User: How does a binder grip a site where small alanines and glycines lie among tyrosines and charged side chains? The target is a cofilin family protein from Nocardia, and the starting design is a 66-residue minibinder.

Target: MDNYSALWGRAAAYLWYGRPTEYAIVELSRHKNIPKLSTVSGDYDTFRGQLPKSDCRWALCLFTDELADGGSRGKFCFVSWLPEDAPAETAVRYRFHQAEHFDSLWKAVDEGFQHVAKTVAKIAARSYDDLAYKAVLDEVNRQIES

Starting binder: LRRRLRRARRILERAERALPGGLDLRDPENRREFDEVVDDLVAVLGPTPITIRLIFAFLRRAARRR

A model of the two together, with the target as the first chain:
């Protein structure tokens, strides 16, 4: 049973139907690893600043291109935020569960957004510098085009 | 399963009346209505692939109604 596709599908919908100002952050509860979804409204730097320096999160970003015909193409990006200052045991918990959550996100995007987004990029970040906007966008473009 | 699908259909019919065209999930009222639809469908059908398909079919229809 796929318990996380509804969570990540909701996140993707918030971003697509709230673009370009919406970002999603998911936190696992300490003992039961229950995911909790929240959103950040603003620009990319506002989103990046909401990631805690000493704790882990997953996040979802959406980058859009306008097509020549007036349509829009979506580039969803899963961010694994496991900063160096986070407790090691927390980072292990997030990494242990990450594949299941990413697979759920991928399935949700495939089911609901395949007409505007073909796949989901994945980025691991250990510091805010790993999330510099241009670096993230370049890597997202590399993964989506491959 | 048939009884649950009928309930899901009623949830979606109500949601279509509650969410106006031009779907914008930055609007707090629209977000609350969307969250309610998702929660209601998950409660009736579980977090299953069928549930996800219904949510996204609904979203696509809502976005087109303008």
């Amino acid at each position: 049973m796929d318990n996380y596709s509804a969570l990540w599908g909701r996140a993707a919908a918030y971003l697509w139907y709230g673009r370009p100002t919406e970002y999603a952050i998911v936190e696992l509860s300490r003992h039961k690893n229950i995911p909790k979804l929240s959103t950040v409204s603003g620009d990319y730097d506002t989103f990046r600043g909401q990631l805690p320096k000493s704790d882990c999160r997953w996040a979802l970003c959406l980058f859009t291109d306008e097509l020549a015909d007036g349509g829009s193409r979506g580039k969803f990006c899963f961010v694994s935020w496991l900063p160096e200052d986070a407790p090691a045991e927390t980072a292990v918990r997030y990494r242990f569960h990450q594949a299941e959550h990413f697979d759920s996100l991928w399935k949700a995007v495939d089911e609901g957004f395949q007409h505007v987004a073909k796949t989901v990029a994945k980025i691991a970040a250990r510091s805010y510098d790993d999330l510099a906007y241009k670096a993230v966008l370049d890597e997202v473009n590399r993964q989506i085009e491959s | 399963l048939r009884r649950r699908l009928r309930r899901a259909r009623r949830i979606l019919e109500r949601a279509e009346r509650a969410l106006p065209g031009g779907l914008d999930l930055r609007d707090p009222e629209n977000r609350r209505e969307f969250d309610e639809v998702v929660d209601d469908l998950v409660a009736v059908l579980g977090p299953t692939p069928i549930t996800i398909r219904l949510i996204f079919a609904f979203l696509r229809r809502a976005a087109r109604r303008r």

Advisor: It has to fit nonpolar groups against a largely helical surface while giving the nearby polar groups partners. All structures and outcomes discussed here are computed predictions about the interface, not measurements.

User: Binder Pro47, in a loop, only grazes target Asp2 and Asn3. What's the likely effect of P47S?

Advisor: Likely a gain in binding, and this mutant becomes the current lead. Ser47 rests against target Asn3 and hydrogen-bonds to the backbone of Asn3, Ser5 and Ala6. These bonds probably outweigh some packing lost by binder Phe56 and Ala63.

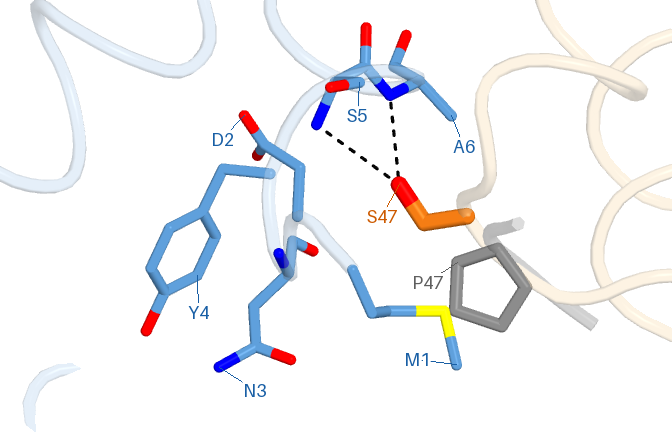
P47S near target Met1 through Ala6, with the old side chain gray, the new one orange and target residues blue. Each close-up shows one of several predicted models, with close polar atoms joined by dashes; some don't hold up in repeat predictions, and the text doesn't count them.

User: Next door, binder Thr48 lies against target Met1. How would you characterise the effect of T48P?

Advisor: Very unfavorable: predicted binding suffers greatly. No reliable bound arrangement emerges, so there are no contacts to interpret. Proline may restrict the loop's shape, especially directly before binder Pro49.

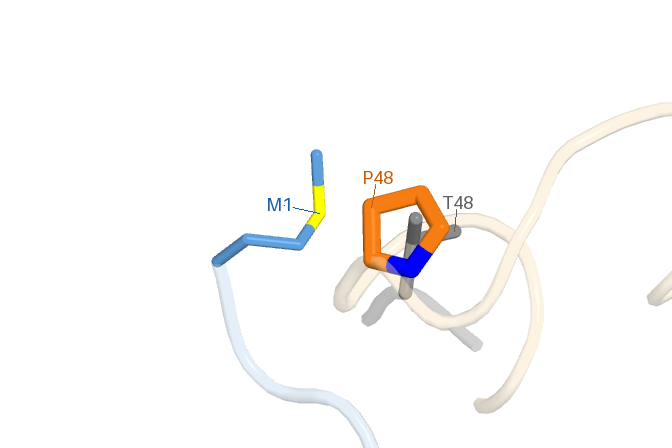
T48P beside target Met1.

User: Binder Ser47 hydrogen-bonds to the backbone of target Asn3, Ser5 and Ala6. Does the design bind better with S47I?

Advisor: No, it is predicted to bind far worse, and the binder cannot be placed with confidence. Isoleucine is bulky and lacks a hydroxyl, which probably suits this stretch of polar backbone poorly.

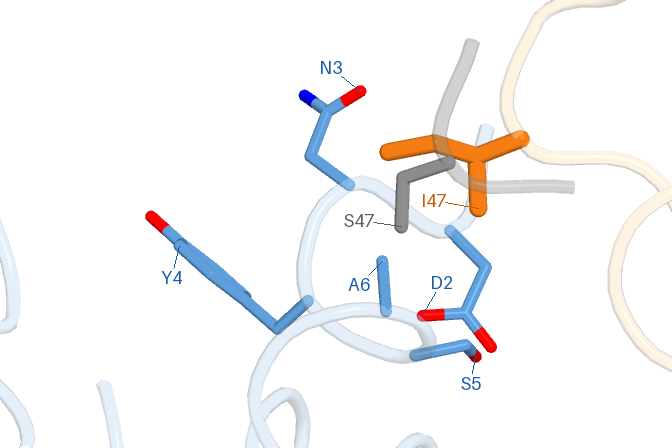
S47I near target Asp2 through Ala6.

User: L12I/S47P changes binder Leu12, which has no lasting target contact from helix 1, and returns the hydrogen-bonding Ser47 to proline. Is affinity better than the current lead's?

Advisor: No, predicted affinity is poorer. Ile12 also stays off the target, and Pro47 merely brushes target Asp2 and Asn3. Binder Phe56 regains contact with target Glu111, but losing serine's hydrogen bonds probably costs more.

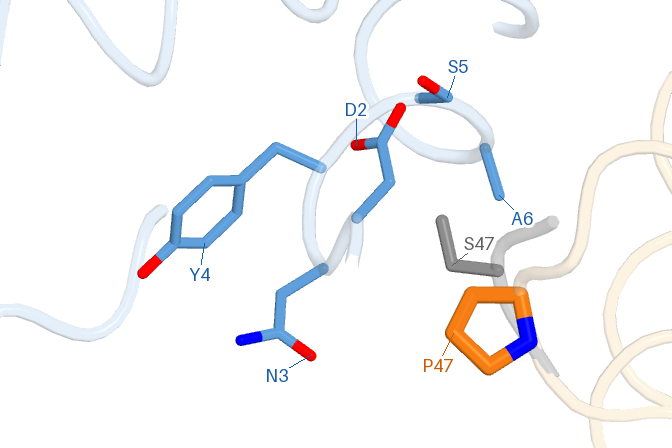
S47P near target Asp2 through Ala6.

User: Binder Leu59, in helix 3, packs against target Tyr17. Briefly, how does L59E change binding?

Advisor: It is expected to erode binding. Glu59 still touches Tyr17 and adds a hydrogen bond to it, but packing shifts elsewhere, with binder Phe56 leaving target Gly9. The new bond may not repay the cost of partly burying a charge beside an aromatic ring.

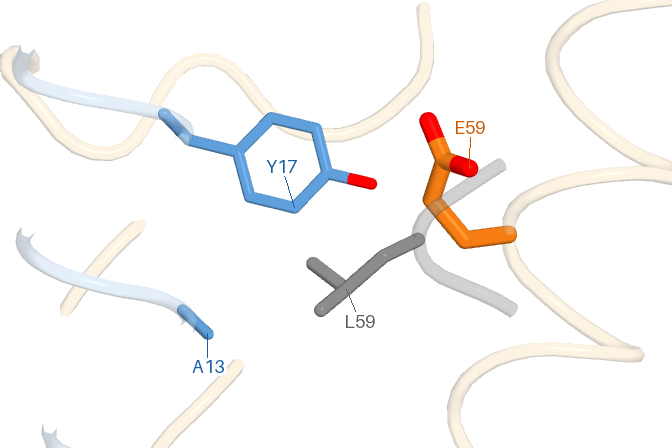
L59E with target Ala13 and Tyr17.

User: Binder Val38, in helix 2, touches target Arg10, while binder Ile52, in helix 3, touches target Ser5, Ala6 and Glu111. What's the verdict on V38Y/I52L?

Advisor: Favorable: predicted binding is stronger, and both substitutions join the current lead. Tyr38 lies along target Ala6, Gly9 and Arg10 and hydrogen-bonds to the backbone of Ala6 and Arg10. Leu52 meets target Ser5 and Ala108, while binder Ser47 loses its bond to Asn3. Tyrosine plausibly fills space over the small target residues, but neither substitution can be credited alone.

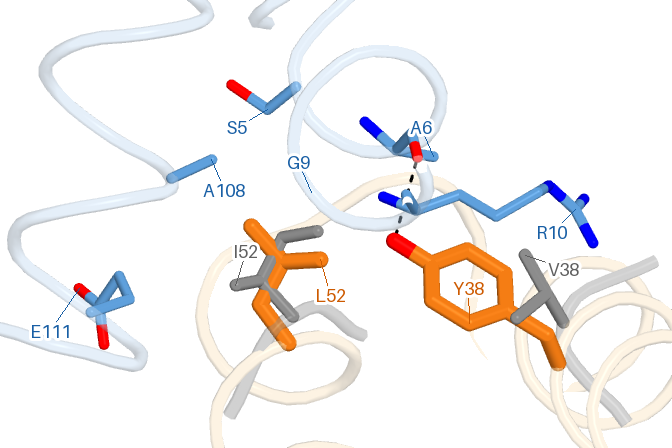
V38Y/I52L with target Ser5, Ala6, Gly9, Arg10, Ala108 and Glu111.

User: Binder Asp24, in a loop, scarcely reaches target Tyr17. What's the likely effect of D24H?

Advisor: Likely a loss in binding. His24 makes the same marginal contact, so the contacts do not explain the result.

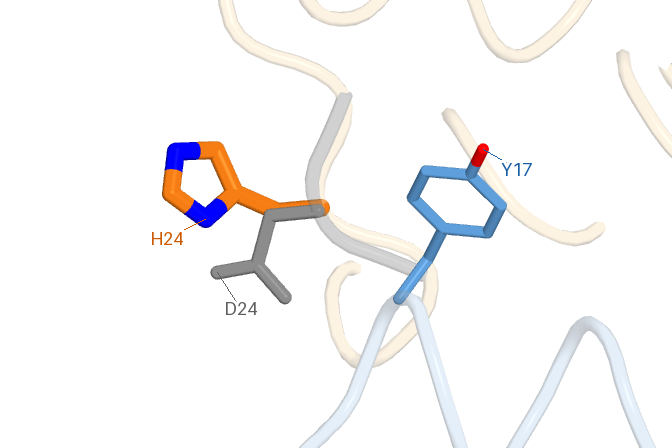
D24H beside target Tyr17.

User: Binder Arg26, in that loop, rests on target Gly18 and Glu22, and binder Arg53, in helix 3, forms a salt bridge with target Glu111. Characterise the effect of R26E/R53H.

Advisor: Unfavorable: modelled binding suffers. Glu26 only skims target Tyr17, Gly18 and Arg19, and His53 offers Glu111 a hydrogen bond in place of the salt bridge. Binder Arg31 also loses its bond to target Thr39. Removing positive charge near target glutamates is a plausible cause, though each substitution's share is unknown.

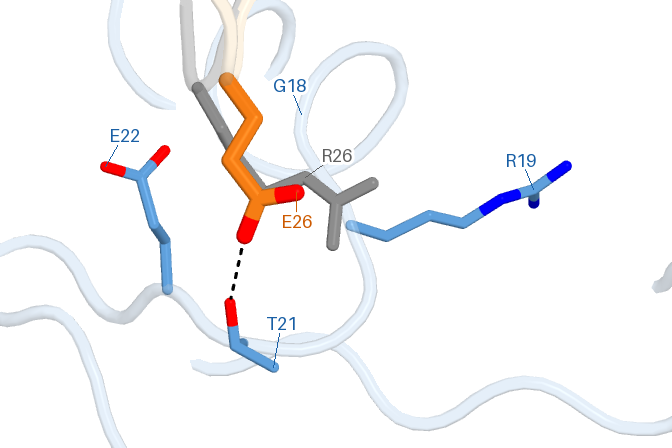
R26E with target Gly18, Arg19, Thr21 and Glu22.

User: Binder Phe34, in helix 2, sits against target Ala13 and Tyr14. Does the design bind better with F34N?

Advisor: No, far worse in the prediction, which yields no trustworthy complex. A small, polar asparagine probably cannot replace the ring's nonpolar packing.

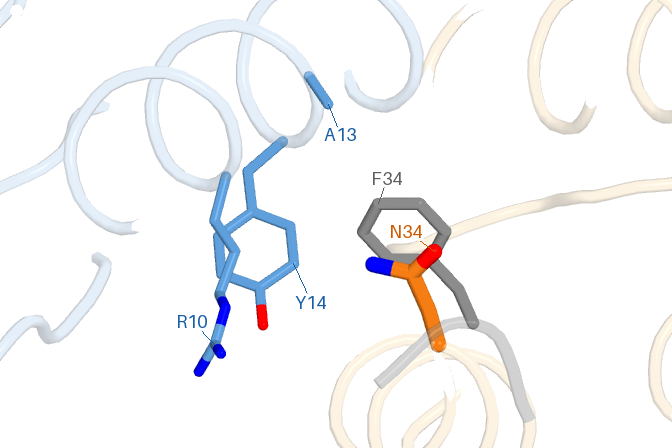
F34N with target Arg10, Ala13 and Tyr14.

User: F34W puts a larger ring where binder Phe34 meets target Ala13 and Tyr14. Does it give better affinity than the current lead?

Advisor: No, computed affinity is much poorer. Trp34 hardly reaches Ala13 and no longer packs against Tyr14, while binder Tyr38 loses target Gly9 and binder Ser47 loses its bond to target Ala6. Taken with the asparagine mutant, this suggests that the spot needs phenylalanine's size and shape as well as its nonpolar character.

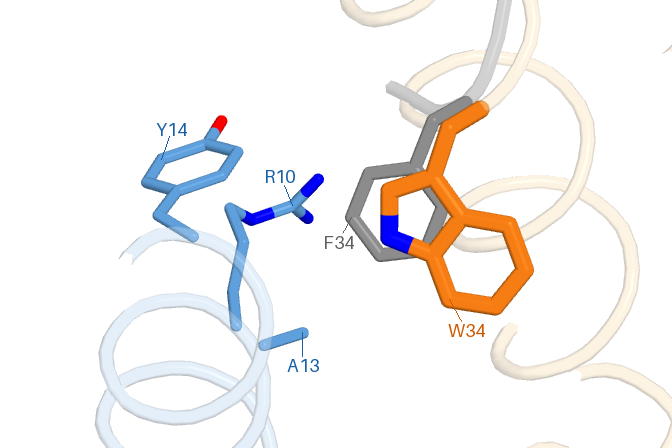
F34W with target Arg10, Ala13 and Tyr14.

User: Binder Tyr38 covers target Ala6, Gly9 and Arg10, and binder Phe56, in helix 3, covers target Gly9, Gly112 and Phe113. What does Y38S/F56L do?

Advisor: It severely erodes predicted binding, leaving the binder's placement uncertain. Removing both rings probably leaves too little bulk to reach the target's small residues, though the two effects cannot be separated.

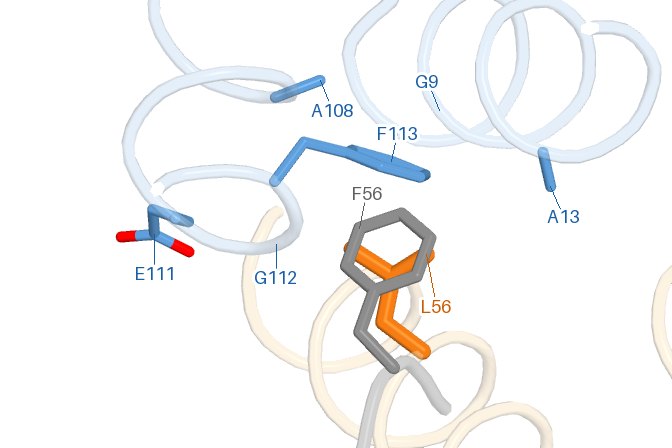
F56L with target Gly9, Ala13, Ala108, Glu111, Gly112 and Phe113.

User: Binder Leu23, in a loop, leans on target Tyr17, and binder Asp39, in helix 2, forms a salt bridge with target Arg10. What's the verdict on L23A/D39F?

Advisor: Unfavorable: much weaker binding is expected. Ala23 has no steady contact, and Phe39 touches Arg10 without pairing with its charge. Binder Leu25 also loses its packing against target Tyr14 and its backbone hydrogen bond with Tyr17. A loosened loop and the missing salt bridge could both contribute.

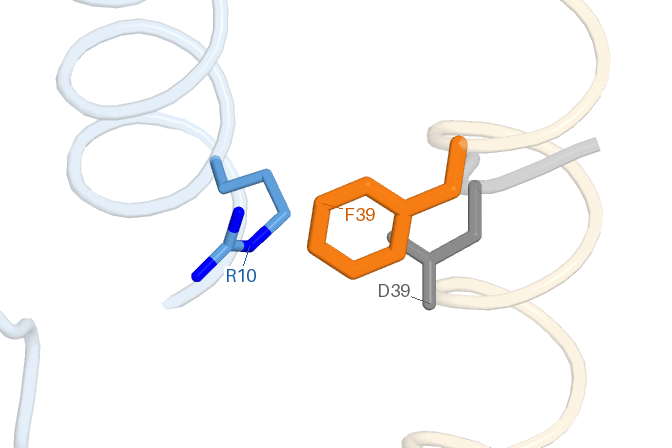
D39F beside target Arg10.

User: Binder Phe56 lies over target Gly9, Gly112 and Phe113. What's the likely effect of F56I?

Advisor: Likely a large loss in binding. Ile56 keeps Gly112 and Phe113 but misses Gly9, and a new contact between binder Pro49 and target Glu111 does not compensate. Glycines leave the backbone exposed, and a flat ring probably spans that surface better than a shorter, branched side chain.

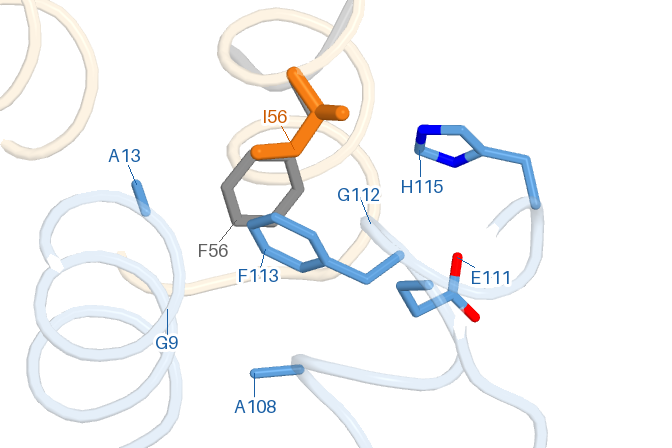
F56I with target residues including Gly9, Gly112 and Phe113.

User: Binder Val42, in helix 2, only just reaches target Ala6. How would you characterise V42L?

Advisor: Favorable: predicted binding improves, and this mutant becomes the current lead. Leu42 packs against Ala6, its extra length apparently closing a gap over the methyl group. The gain comes even though binder Tyr38 loses target Gly9 and binder Ser47 loses its bond to Ala6.

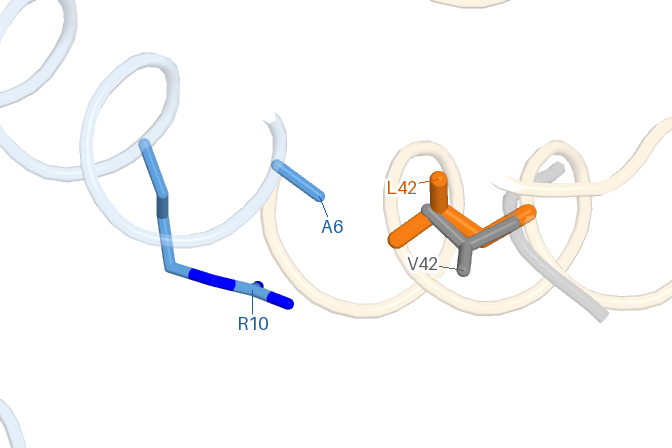
V42L with target Ala6 and Arg10.

User: Binder Leu12 makes no consistent contact with the target. Does the design bind better with L12I alone?

Advisor: No, predicted binding is about the same, so the current lead keeps leucine. Ile12 also stays off the interface, and binder Leu25 loses contact with target Ala13 at no evident cost. This supports the inference that proline caused the setback in L12I/S47P.

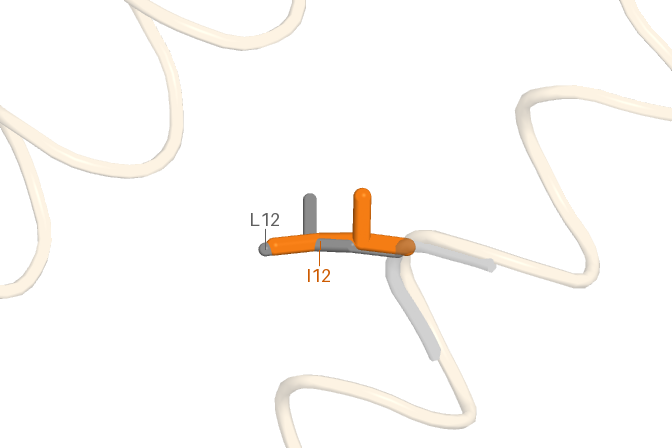
L12I, with no target residue near enough to be drawn.

User: Binder Thr48 now only grazes target Met1, and binder Leu52 rests on target Ser5. Does T48Y/L52W give better affinity than the current lead?

Advisor: No, predicted affinity is far poorer. Tyr48 finds no lasting contact, while Trp52 spreads across target Met1, Ser5, Ala6, Ala108 and Glu111. Elsewhere, the binder's Leu25 and Arg26 gain contacts, but Leu25 loses target Ala13 and Tyr17, including the backbone hydrogen bond. Added bulk at one end may displace the other, though neither substitution is isolated.

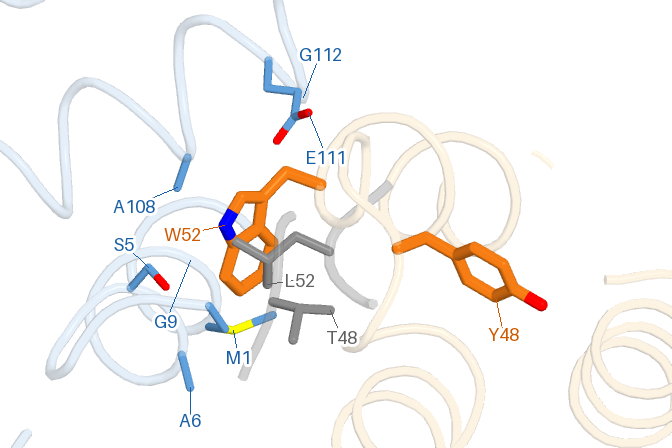
T48Y/L52W with target residues including Met1, Ser5, Ala6, Ala108 and Glu111.

User: Which design comes out best overall?

Advisor: The one carrying V38Y/V42L/P47S/I52L. It is predicted to bind far better than the starting design, and its interface is modelled with confidence.

Final binder: LRRRLRRARRILERAERALPGGLDLRDPENRREFDEVYDDLLAVLGSTPITLRLIFAFLRRAARRR

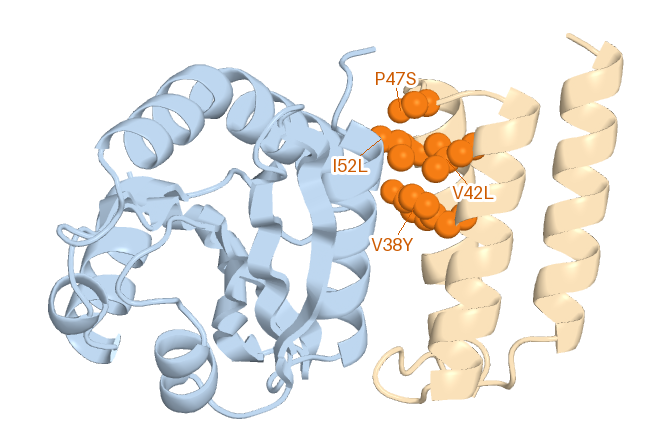
The final complex, with the target pale blue, the binder pale orange and the side chains that differ from the start as orange spheres.

User: What does this target want from a binder?

Advisor: The predictions favor closely fitted side chains over the target's small helical residues. Binder Phe34 covers Ala13 and Tyr14, binder Phe56 spans Gly9, Gly112 and Phe113, and binder Leu42 reaches Ala6. Binder Tyr38 and Leu52 are favored as a pair, with the tyrosine both packing and hydrogen-bonding to the target backbone.

Around that core, they favor complementary charges: binder Asp35 and Asp39 for target Arg10, binder Arg31 for target Glu22 with Arg26 alongside, and binder Arg53 for target Glu111. Target Tyr17 appears to prefer nonpolar neighbors, supplied by binder Leu23, Leu25 and Leu59, along with Leu25's backbone hydrogen bond. Serine is favored over proline or isoleucine at binder position 47, although its early hydrogen bonds are not a steady feature of the final interface.

The predictions argue against replacing either phenylalanine, even with another hydrophobic residue, and against proline at binder position 48, glutamate at 59 or histidine at 24. Mutants that break salt bridges or add bulk at 48 and 52 together also fare worse, so a new contact is best judged by what it preserves across the rest of the interface.